The starting design is a 78-residue minibinder, three helices and a short strand, modelled against the copper chaperone PCu(A)C from Aureimonas.

Target sequence: MIRITLAARRGATALVLACATLAAASMTAEAHEFKVGSIGIEHPWSRATPPGARTGAGYLALSNSGTETDRLVSAASPMAEKVEVHEMTIVDGVMNMSQVAGGIEIPAGGEAALAPGGFHLMLVGIKEPFKQGDMVPVTLTFEKAGSVEVELDVGSMGAKEPAHDHGTADPAHAH

Starting sequence: ESEENLKFALKLLEKLKKFKEKVENGEEPTKEEDEDVEEITEMAFMHVMYKNGGTAQFPMRKDLEEIIEVFKKLIKEE

Here is the predicted structure of the unmutated complex.
């Protein structure tokens, strides 16, 4: 029955609602993939913030197609007083969060991820709360590859991954 | 919009309160409930780090009232 198949997509529906409304309205296809030197940057994104928030988070995936290890050493945004690289871990029920002063290594031929529950960009002193659908400019600086400007695609406050557009059968560029 | 963010934030606050009650009653939270609280605690900690800098630690199941108070400030401002 057709009705049953639609109802079985509640979990996917939550992701699709966030993806479909944002990705279809925006030709921010470029916002989901950037490159500098041997470094690929995929799906830079953020969450909408509570009204009183003075910080925002940034997430993205990094790949290194080169033969030398590189390192994300710093970041900046005109929308924040500063941007830091942080790590969150949970050990025996204790959440730890600290700045990663040395930045994040991206091994030669390898990958690194900034994602909820791990490494993230912390936008400190944001000028205004992030709203779903906003694009937040961030400049990333790599030790070897240099600097690149990306845009964080701000999803819903509960987002756990970047938005994706499934309506066109183009899942890789959905963002 | 900011109104939709507020509605969602109020839902997260209710999840925290239910989780706190469950833990106080000696009940074991589900994996999903643990993951929800981890996410909410992460949001609250970002604002603690804004004020303090450096490293912060939080025993998630023991200090839930602290997280609830931080989160209330983030969504109400009053």
């Amino acid at each position: 029955m057709i009705r049953i198949t639609l109802a079985a997509r509640r979990g996917a529906t939550a992701l699709v609602l966030a993806c479909a409304t944002l990705a279809a309205a925006s030709m921010t296809a470029e916002a989901h993939e950037f490159k500098v030197g041997s470094i690929g940057i995929e799906h830079p994104w953020s969450r909408a913030t509570p009204p009183g928030a003075r910080t925002g988070a940034g997430y993205l995936a990094l790949s290194n197609s080169g033969t030398e290890t590189d390192r994300l050493v710093s970041a900046a945004s005109p929308m924040a007083e500063k941007v830091e690289v942080h790590e969150m871990t949970i050990v025996d029920g204790v959440m730890n969060m600290s700045q990663v002063a040395g930045g994040i290594e991206i091994p030669a031929g390898g990958e690194a991820a900034l994602a909820p529950g791990g490494f993230h960009l912390m936008l400190v002193g944001i000028k205004e709360p992030f709203k779903q659908g906003d694009m937040v400019p961030v400049t990333l600086t790599f030790e070897k590859a240099g600097s690149v400007e990306v845009e964080l695609d701000v999803g819903s406050m509960g987002a756990k991954e970047p938005a994706h557009d499934h309506g066109t059968a183009d899942p890789a560029h959905a963002h | 919009e900011s109104e939709e963010n507020l509605k969602f934030a109020l839902k997260l606050l209710e999840k925290l309160k239910k989780f706190k009650e469950k833990v106080e009653n000696g009940e074991e939270p589900t994996k999903e409930e643990d993951e929800d609280v981890e996410e909410i605690t992460e949001m609250a900690f970002m604002h603690v780090m804004y004020k303090n800098g450096g490293t912060a630690q939080f025993p998630m199941r023991k200090d839930l009232e602290e997280i609830i108070e931080v989160f209330k400030k983030l969504i109400k401002e009053e």

Helix 2 lies across the target's methionine-rich face, around M88, M95, M97 and M122, while the binder's strand pairs with the backbone of target M95 and M97. Helix 1 covers target M157, and helix 3 meets the target loop around P50. All structures and binding effects here come from computation, not measurement.

## Step 1: E1S and E39I

Relative to the start, E1S with E39I is predicted to be strongly beneficial. S1 only grazes target K131. In helix 2, E39 gives up a salt bridge to target R47, and isoleucine settles against target R47, G158 and K160. Binder D36 gains a salt bridge to target K160, and binder M43 reaches target P50. Removing a charge from this acidic helix may help it seat, though neither mutation is tested alone. Both carry forward.

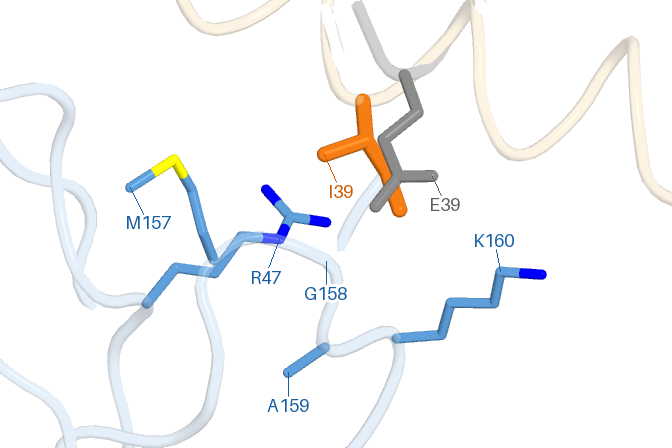
E39I, with the old side chain gray, the new one orange, and target R47 and M157 to K160 blue. Here and below, any dashes link polar atoms that lie close in one sampled model; the text goes by what most predictions agree on, which may be fewer bonds.

## Step 2: F58Y and I75Y

My read on F58Y with I75Y is a large predicted loss in affinity. F58 paired with the backbone of target M95, and I75 in helix 3 brushed target P51. The mutant cannot be placed reliably on the target, so I can't say which tyrosine is responsible or why. Neither is kept.

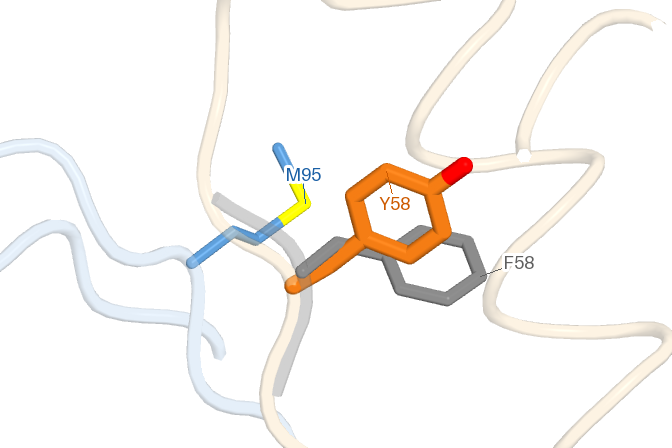
F58Y beside target M95.

## Step 3: F71G

For binding, F71G is computed to be very harmful. The ring in helix 3 rested against target P50; glycine makes no lasting contact, and binder E38 also leaves target I90. Glycine probably both empties a hydrophobic site and loosens the helix. F71 stays.

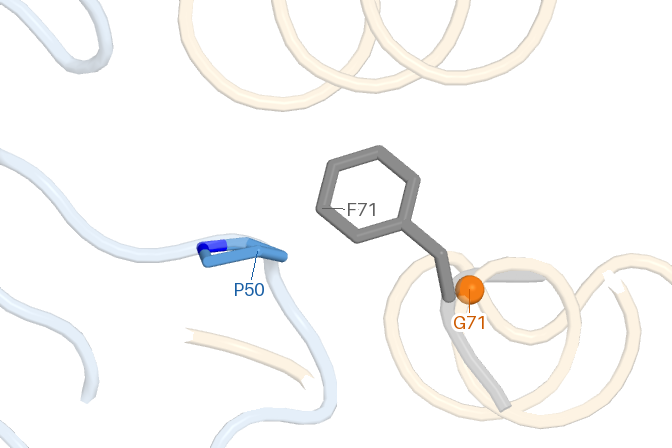
F71G beside target P50.

## Step 4: E4T and N5V

Against the best design so far, E4T with N5V is expected to be strongly detrimental. Position 4 has no stable target contact either way. N5, in helix 1, hydrogen-bonded to the backbone of target T49 and F130 and touched target P51 and M157; valine retains only P51. Losing the amide is the likeliest cause, although the pair doesn't isolate it. Both are dropped.

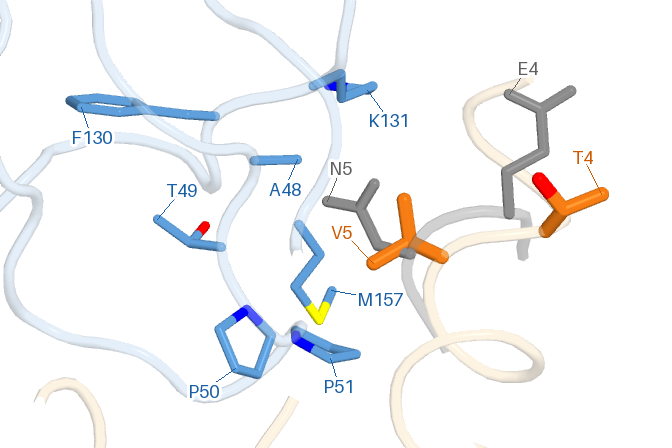
N5V and E4T, with target A48 to P51, F130, K131 and M157.

## Step 5: L6Y and Q57S

I read L6Y with Q57S as making no real difference to predicted affinity. Tyrosine in helix 1 meets target P51 as leucine did. On the strand, serine loses target V94 but preserves the hydrogen bond to target N96, which may be enough. Neither carries forward.

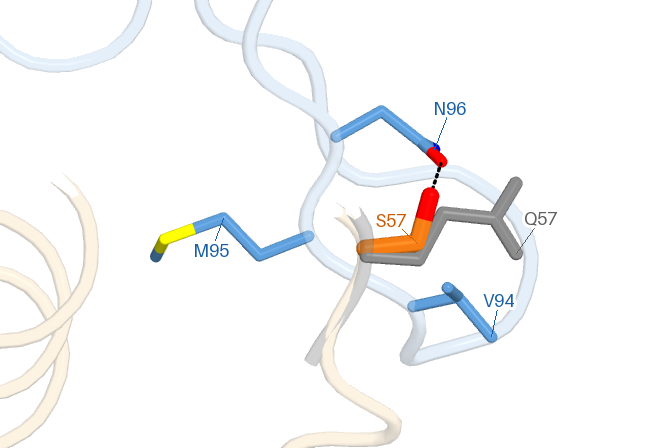
Q57S opposite target V94, M95 and N96.

## Step 6: E35Q and M60F

For modelled binding, E35Q with M60F is inconsequential. In helix 2, the E35 salt bridge to target K160 becomes a simple contact. M60, just past the strand, lay against target I90 and M95 and bonded to the G93 backbone, whereas phenylalanine only skims that region. The thinner contacts don't explain the unchanged result. Neither is kept.

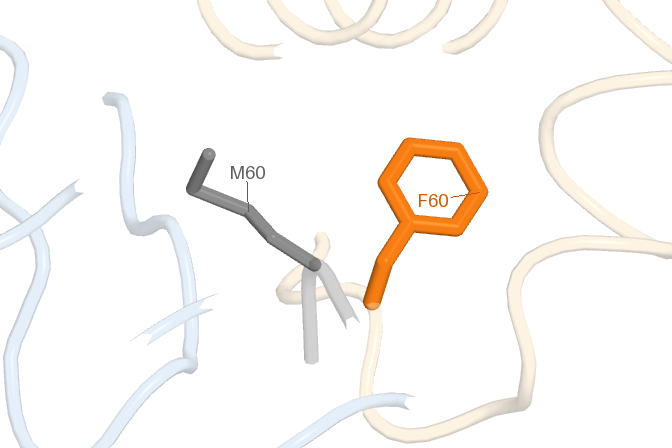
M60F, with the old binder laid onto the new pose and no target residue near enough to draw.

## Step 7: M49Q and F71Y

M49Q with F71Y is predicted to be detrimental. M49 in helix 2 touched target H86 and M97; glutamine stays with M97 and bonds to its backbone, but loses H86. Y71 still meets target P50. Added polarity at either hydrophobic site could be the cost, and both mutations are dropped.

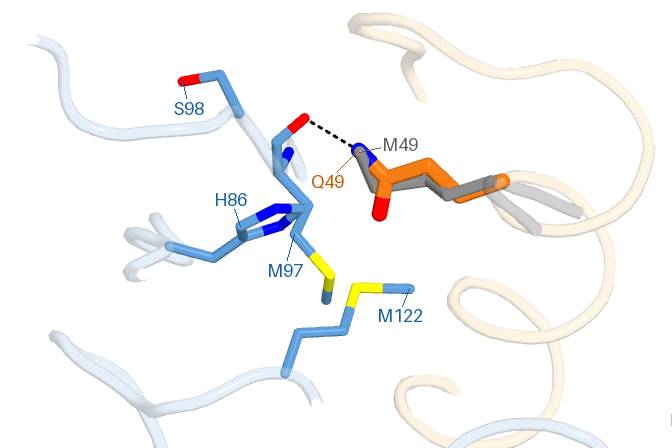
M49Q among target H86, M97, S98 and M122.

## Step 8: L12Q

My read on L12Q is a loss in computed affinity. Glutamine still reaches target M157 from helix 1, but binder N5 loses that methionine and binder F8 loses target G158. A polar amide probably suits this greasy patch less well and unsettles its neighbours. L12 stays.

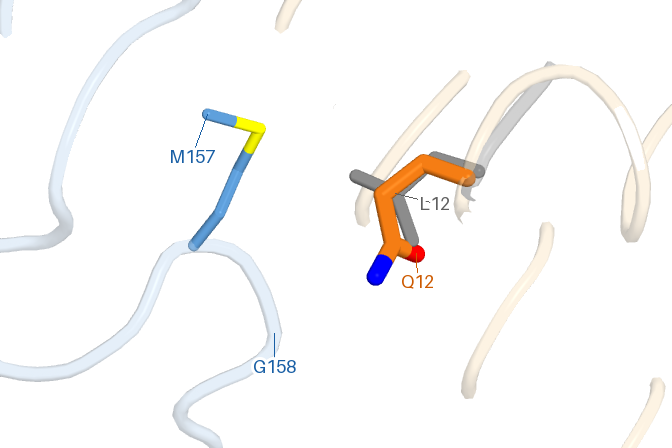
L12Q beside target M157 and G158.

## Step 9: F8E

For binding, F8E is predicted to be beneficial. The ring lay along target S156, M157 and G158. Glutamate remains against M157 and adds a hydrogen bond to its backbone. That bond plausibly outweighs those lost elsewhere, from binder E42 to target G117 and binder A56 to target M97. E8 joins the best design so far.

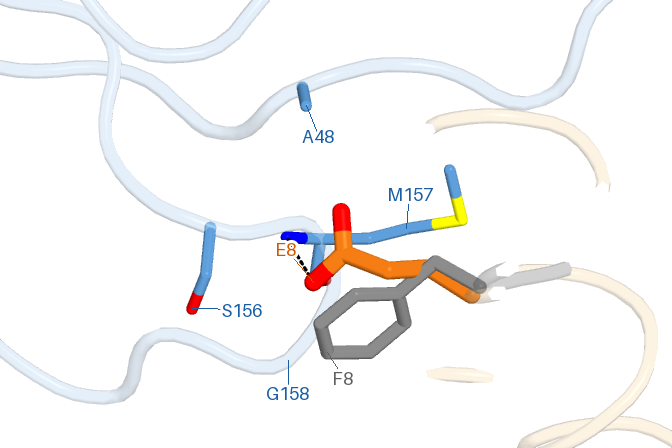
F8E with target A48, S156, M157 and G158.

## Step 10: F45A

Relative to that design, F45A is expected to help binding. The ring in helix 2 spanned target M95, N96 and M97, while alanine rests mainly on M97. Binder A56 regains its backbone bond to target M97 and binder M49 reaches target S98, suggesting that the ring was crowding the strand pairing. A45 carries forward.

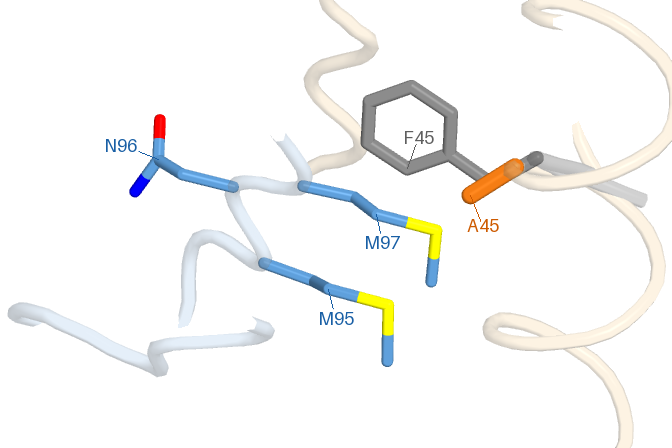
F45A facing target M95, N96 and M97.

## Step 11: L74I

L74I probably makes no real difference to modelled affinity. Either isomer in helix 3 sits against target P50 and A53 and makes the backbone hydrogen bond to target G52. L74 stays.

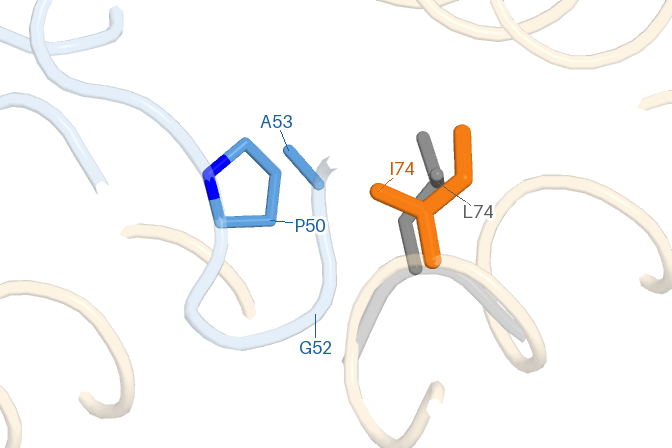
L74I with target P50, G52 and A53.

## Step 12: I39A and Q57E

For predicted binding, I39A with Q57E is inconsequential. Alanine leaves target G158 and K160 and scarcely reaches R47. E57 touches target V94 and N96 without glutamine's hydrogen bond. Unless the mutations offset each other, bulk at position 39 matters little, and the gain in step 1 may owe more to removing glutamate. Neither is kept.

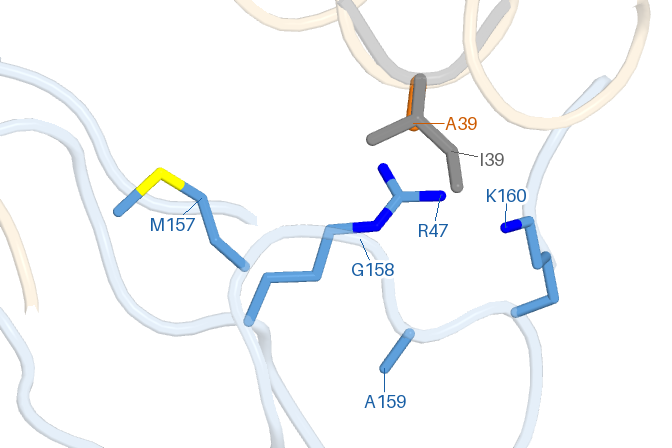
I39A with target R47 and M157 to K160.

## Step 13: L6M

Against the best design so far, L6M is computed to be neutral. Methionine leans on target P51 just as leucine and tyrosine do, so this site seems to accept various large side chains. L6 stays.

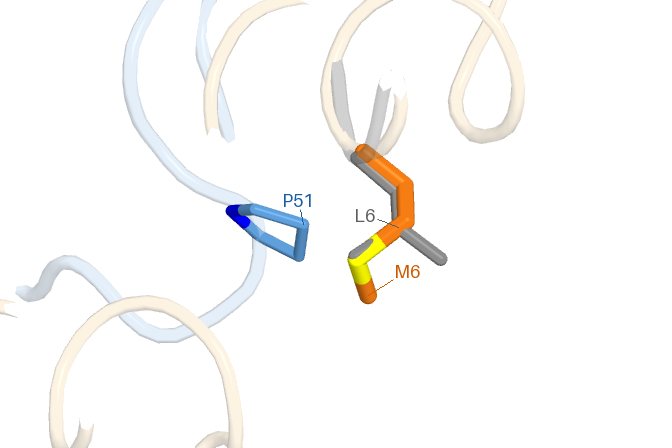
L6M beside target P51.

## Step 14: L74V

My read on L74V is no real change in predicted affinity. Valine retains target P50, A53 and the G52 bond. Extra backbone bonds appear, from V74 to target A53 and from binder I75 to target G52, but bring no evident benefit. Leucine is retained.

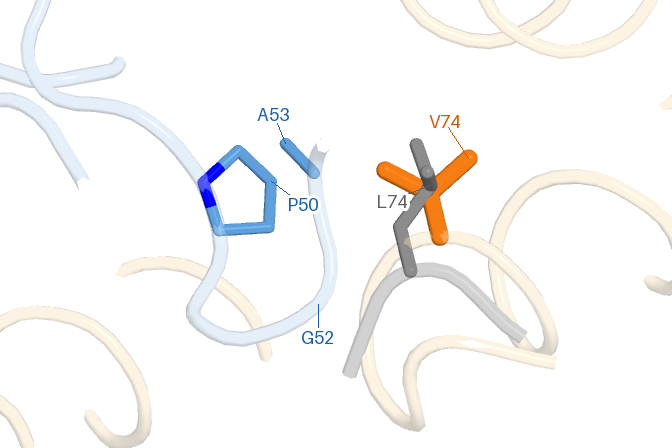
L74V with target P50, G52 and A53.

## Step 15: P59N and E77G

For binding, P59N with E77G is modelled as beneficial. Proline only brushed target G93 and V94, whereas asparagine sits against V94, as binder Q57 now does too. Near the C-terminus, G77 grazes target G52, where glutamate had no lasting contact. Removing proline may relax the strand, or glycine may ease the tail, but the effects can't be separated. Both carry forward.

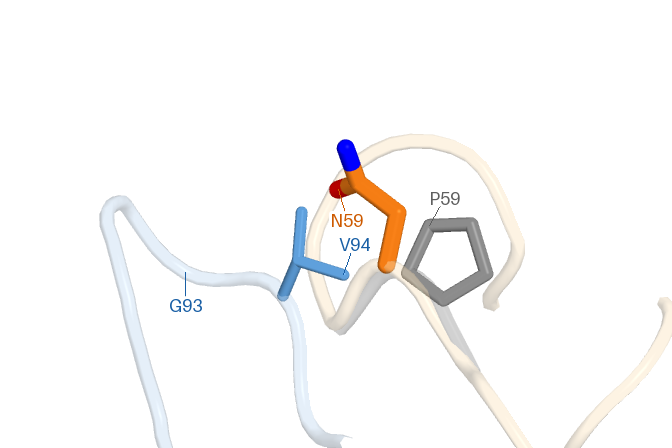
P59N opposite target G93 and V94.

## Step 16: N59Q

Relative to the new best design so far, N59Q is expected to be neutral. Glutamine touches target V94 more lightly than asparagine does, suggesting that this contact contributes little. N59 stays.

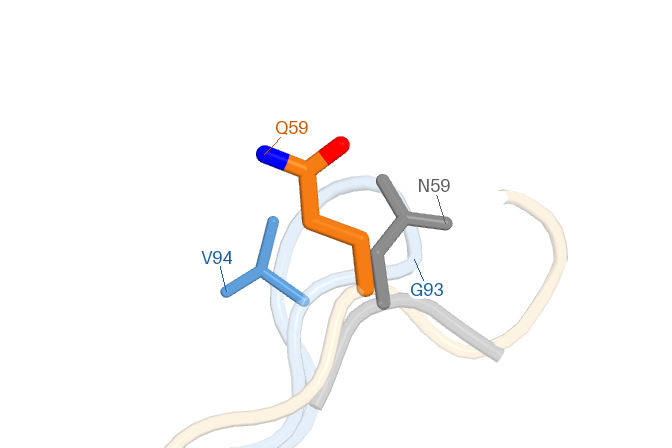
N59Q opposite target G93 and V94.

## Step 17: D34E and L74I

I read D34E with L74I as leaving computed affinity about the same. Position 34 in helix 2 has no stable target contact with either acid. Isoleucine keeps target P50 and A53 and restores the G52 backbone bond lost in step 15, while binder M43 slips off target M157. Neither mutation is kept.

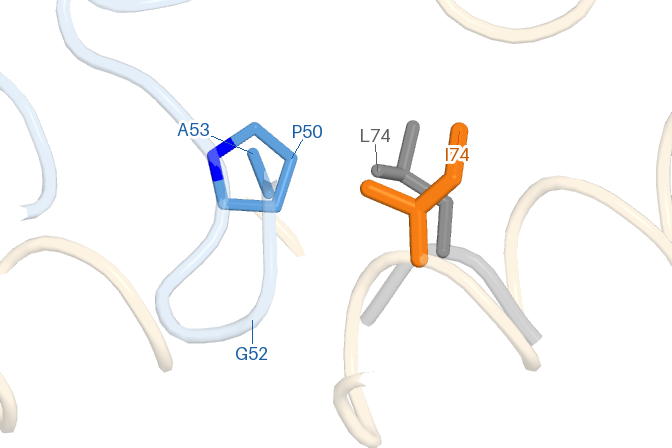
L74I beside target P50, G52 and A53.

## What the target wants

The best design overall comes from step 15. It carries E1S, F8E, E39I, F45A, P59N and E77G, has a confidently modelled interface, and is predicted to bind far better than the start.

Final sequence: SSEENLKEALKLLEKLKKFKEKVENGEEPTKEEDEDVEIITEMAAMHVMYKNGGTAQFNMRKDLEEIIEVFKKLIKGE

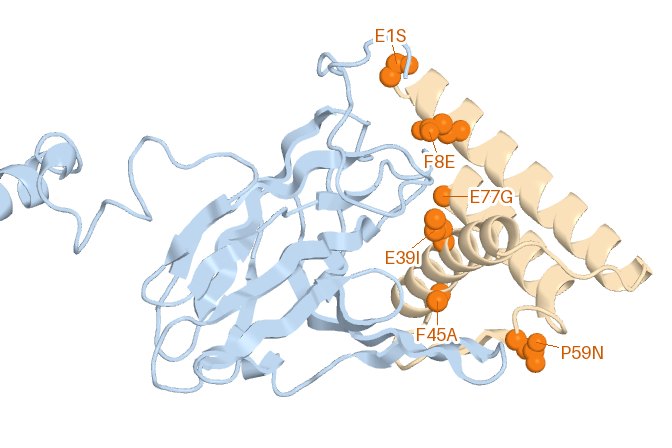
The final complex, with the target pale blue, the binder pale orange, and side chains that differ from the start as orange spheres.

The predictions favor hydrophobic cover for target P50 and M157, from binder F71 and L12, alongside polar side chains that reach the target's backbone: glutamate at 8 and probably asparagine at 5. On helix 2 they favor a small residue at 45 and, less certainly, an uncharged one at 39 and methionine at 49. Binder E42, M46 and Y50 are also well embedded in the interface, though never varied.

The binder's strand pairs with target M97 and M95 through the backbone of A56 and F58, and may do better without proline at 59. Binder positions 6 and 74 tolerate the hydrophobic swaps tried. The predictions argue against glycine at 71, glutamine at 12, a bulky ring at 45, and tyrosines at 58 and 75 together.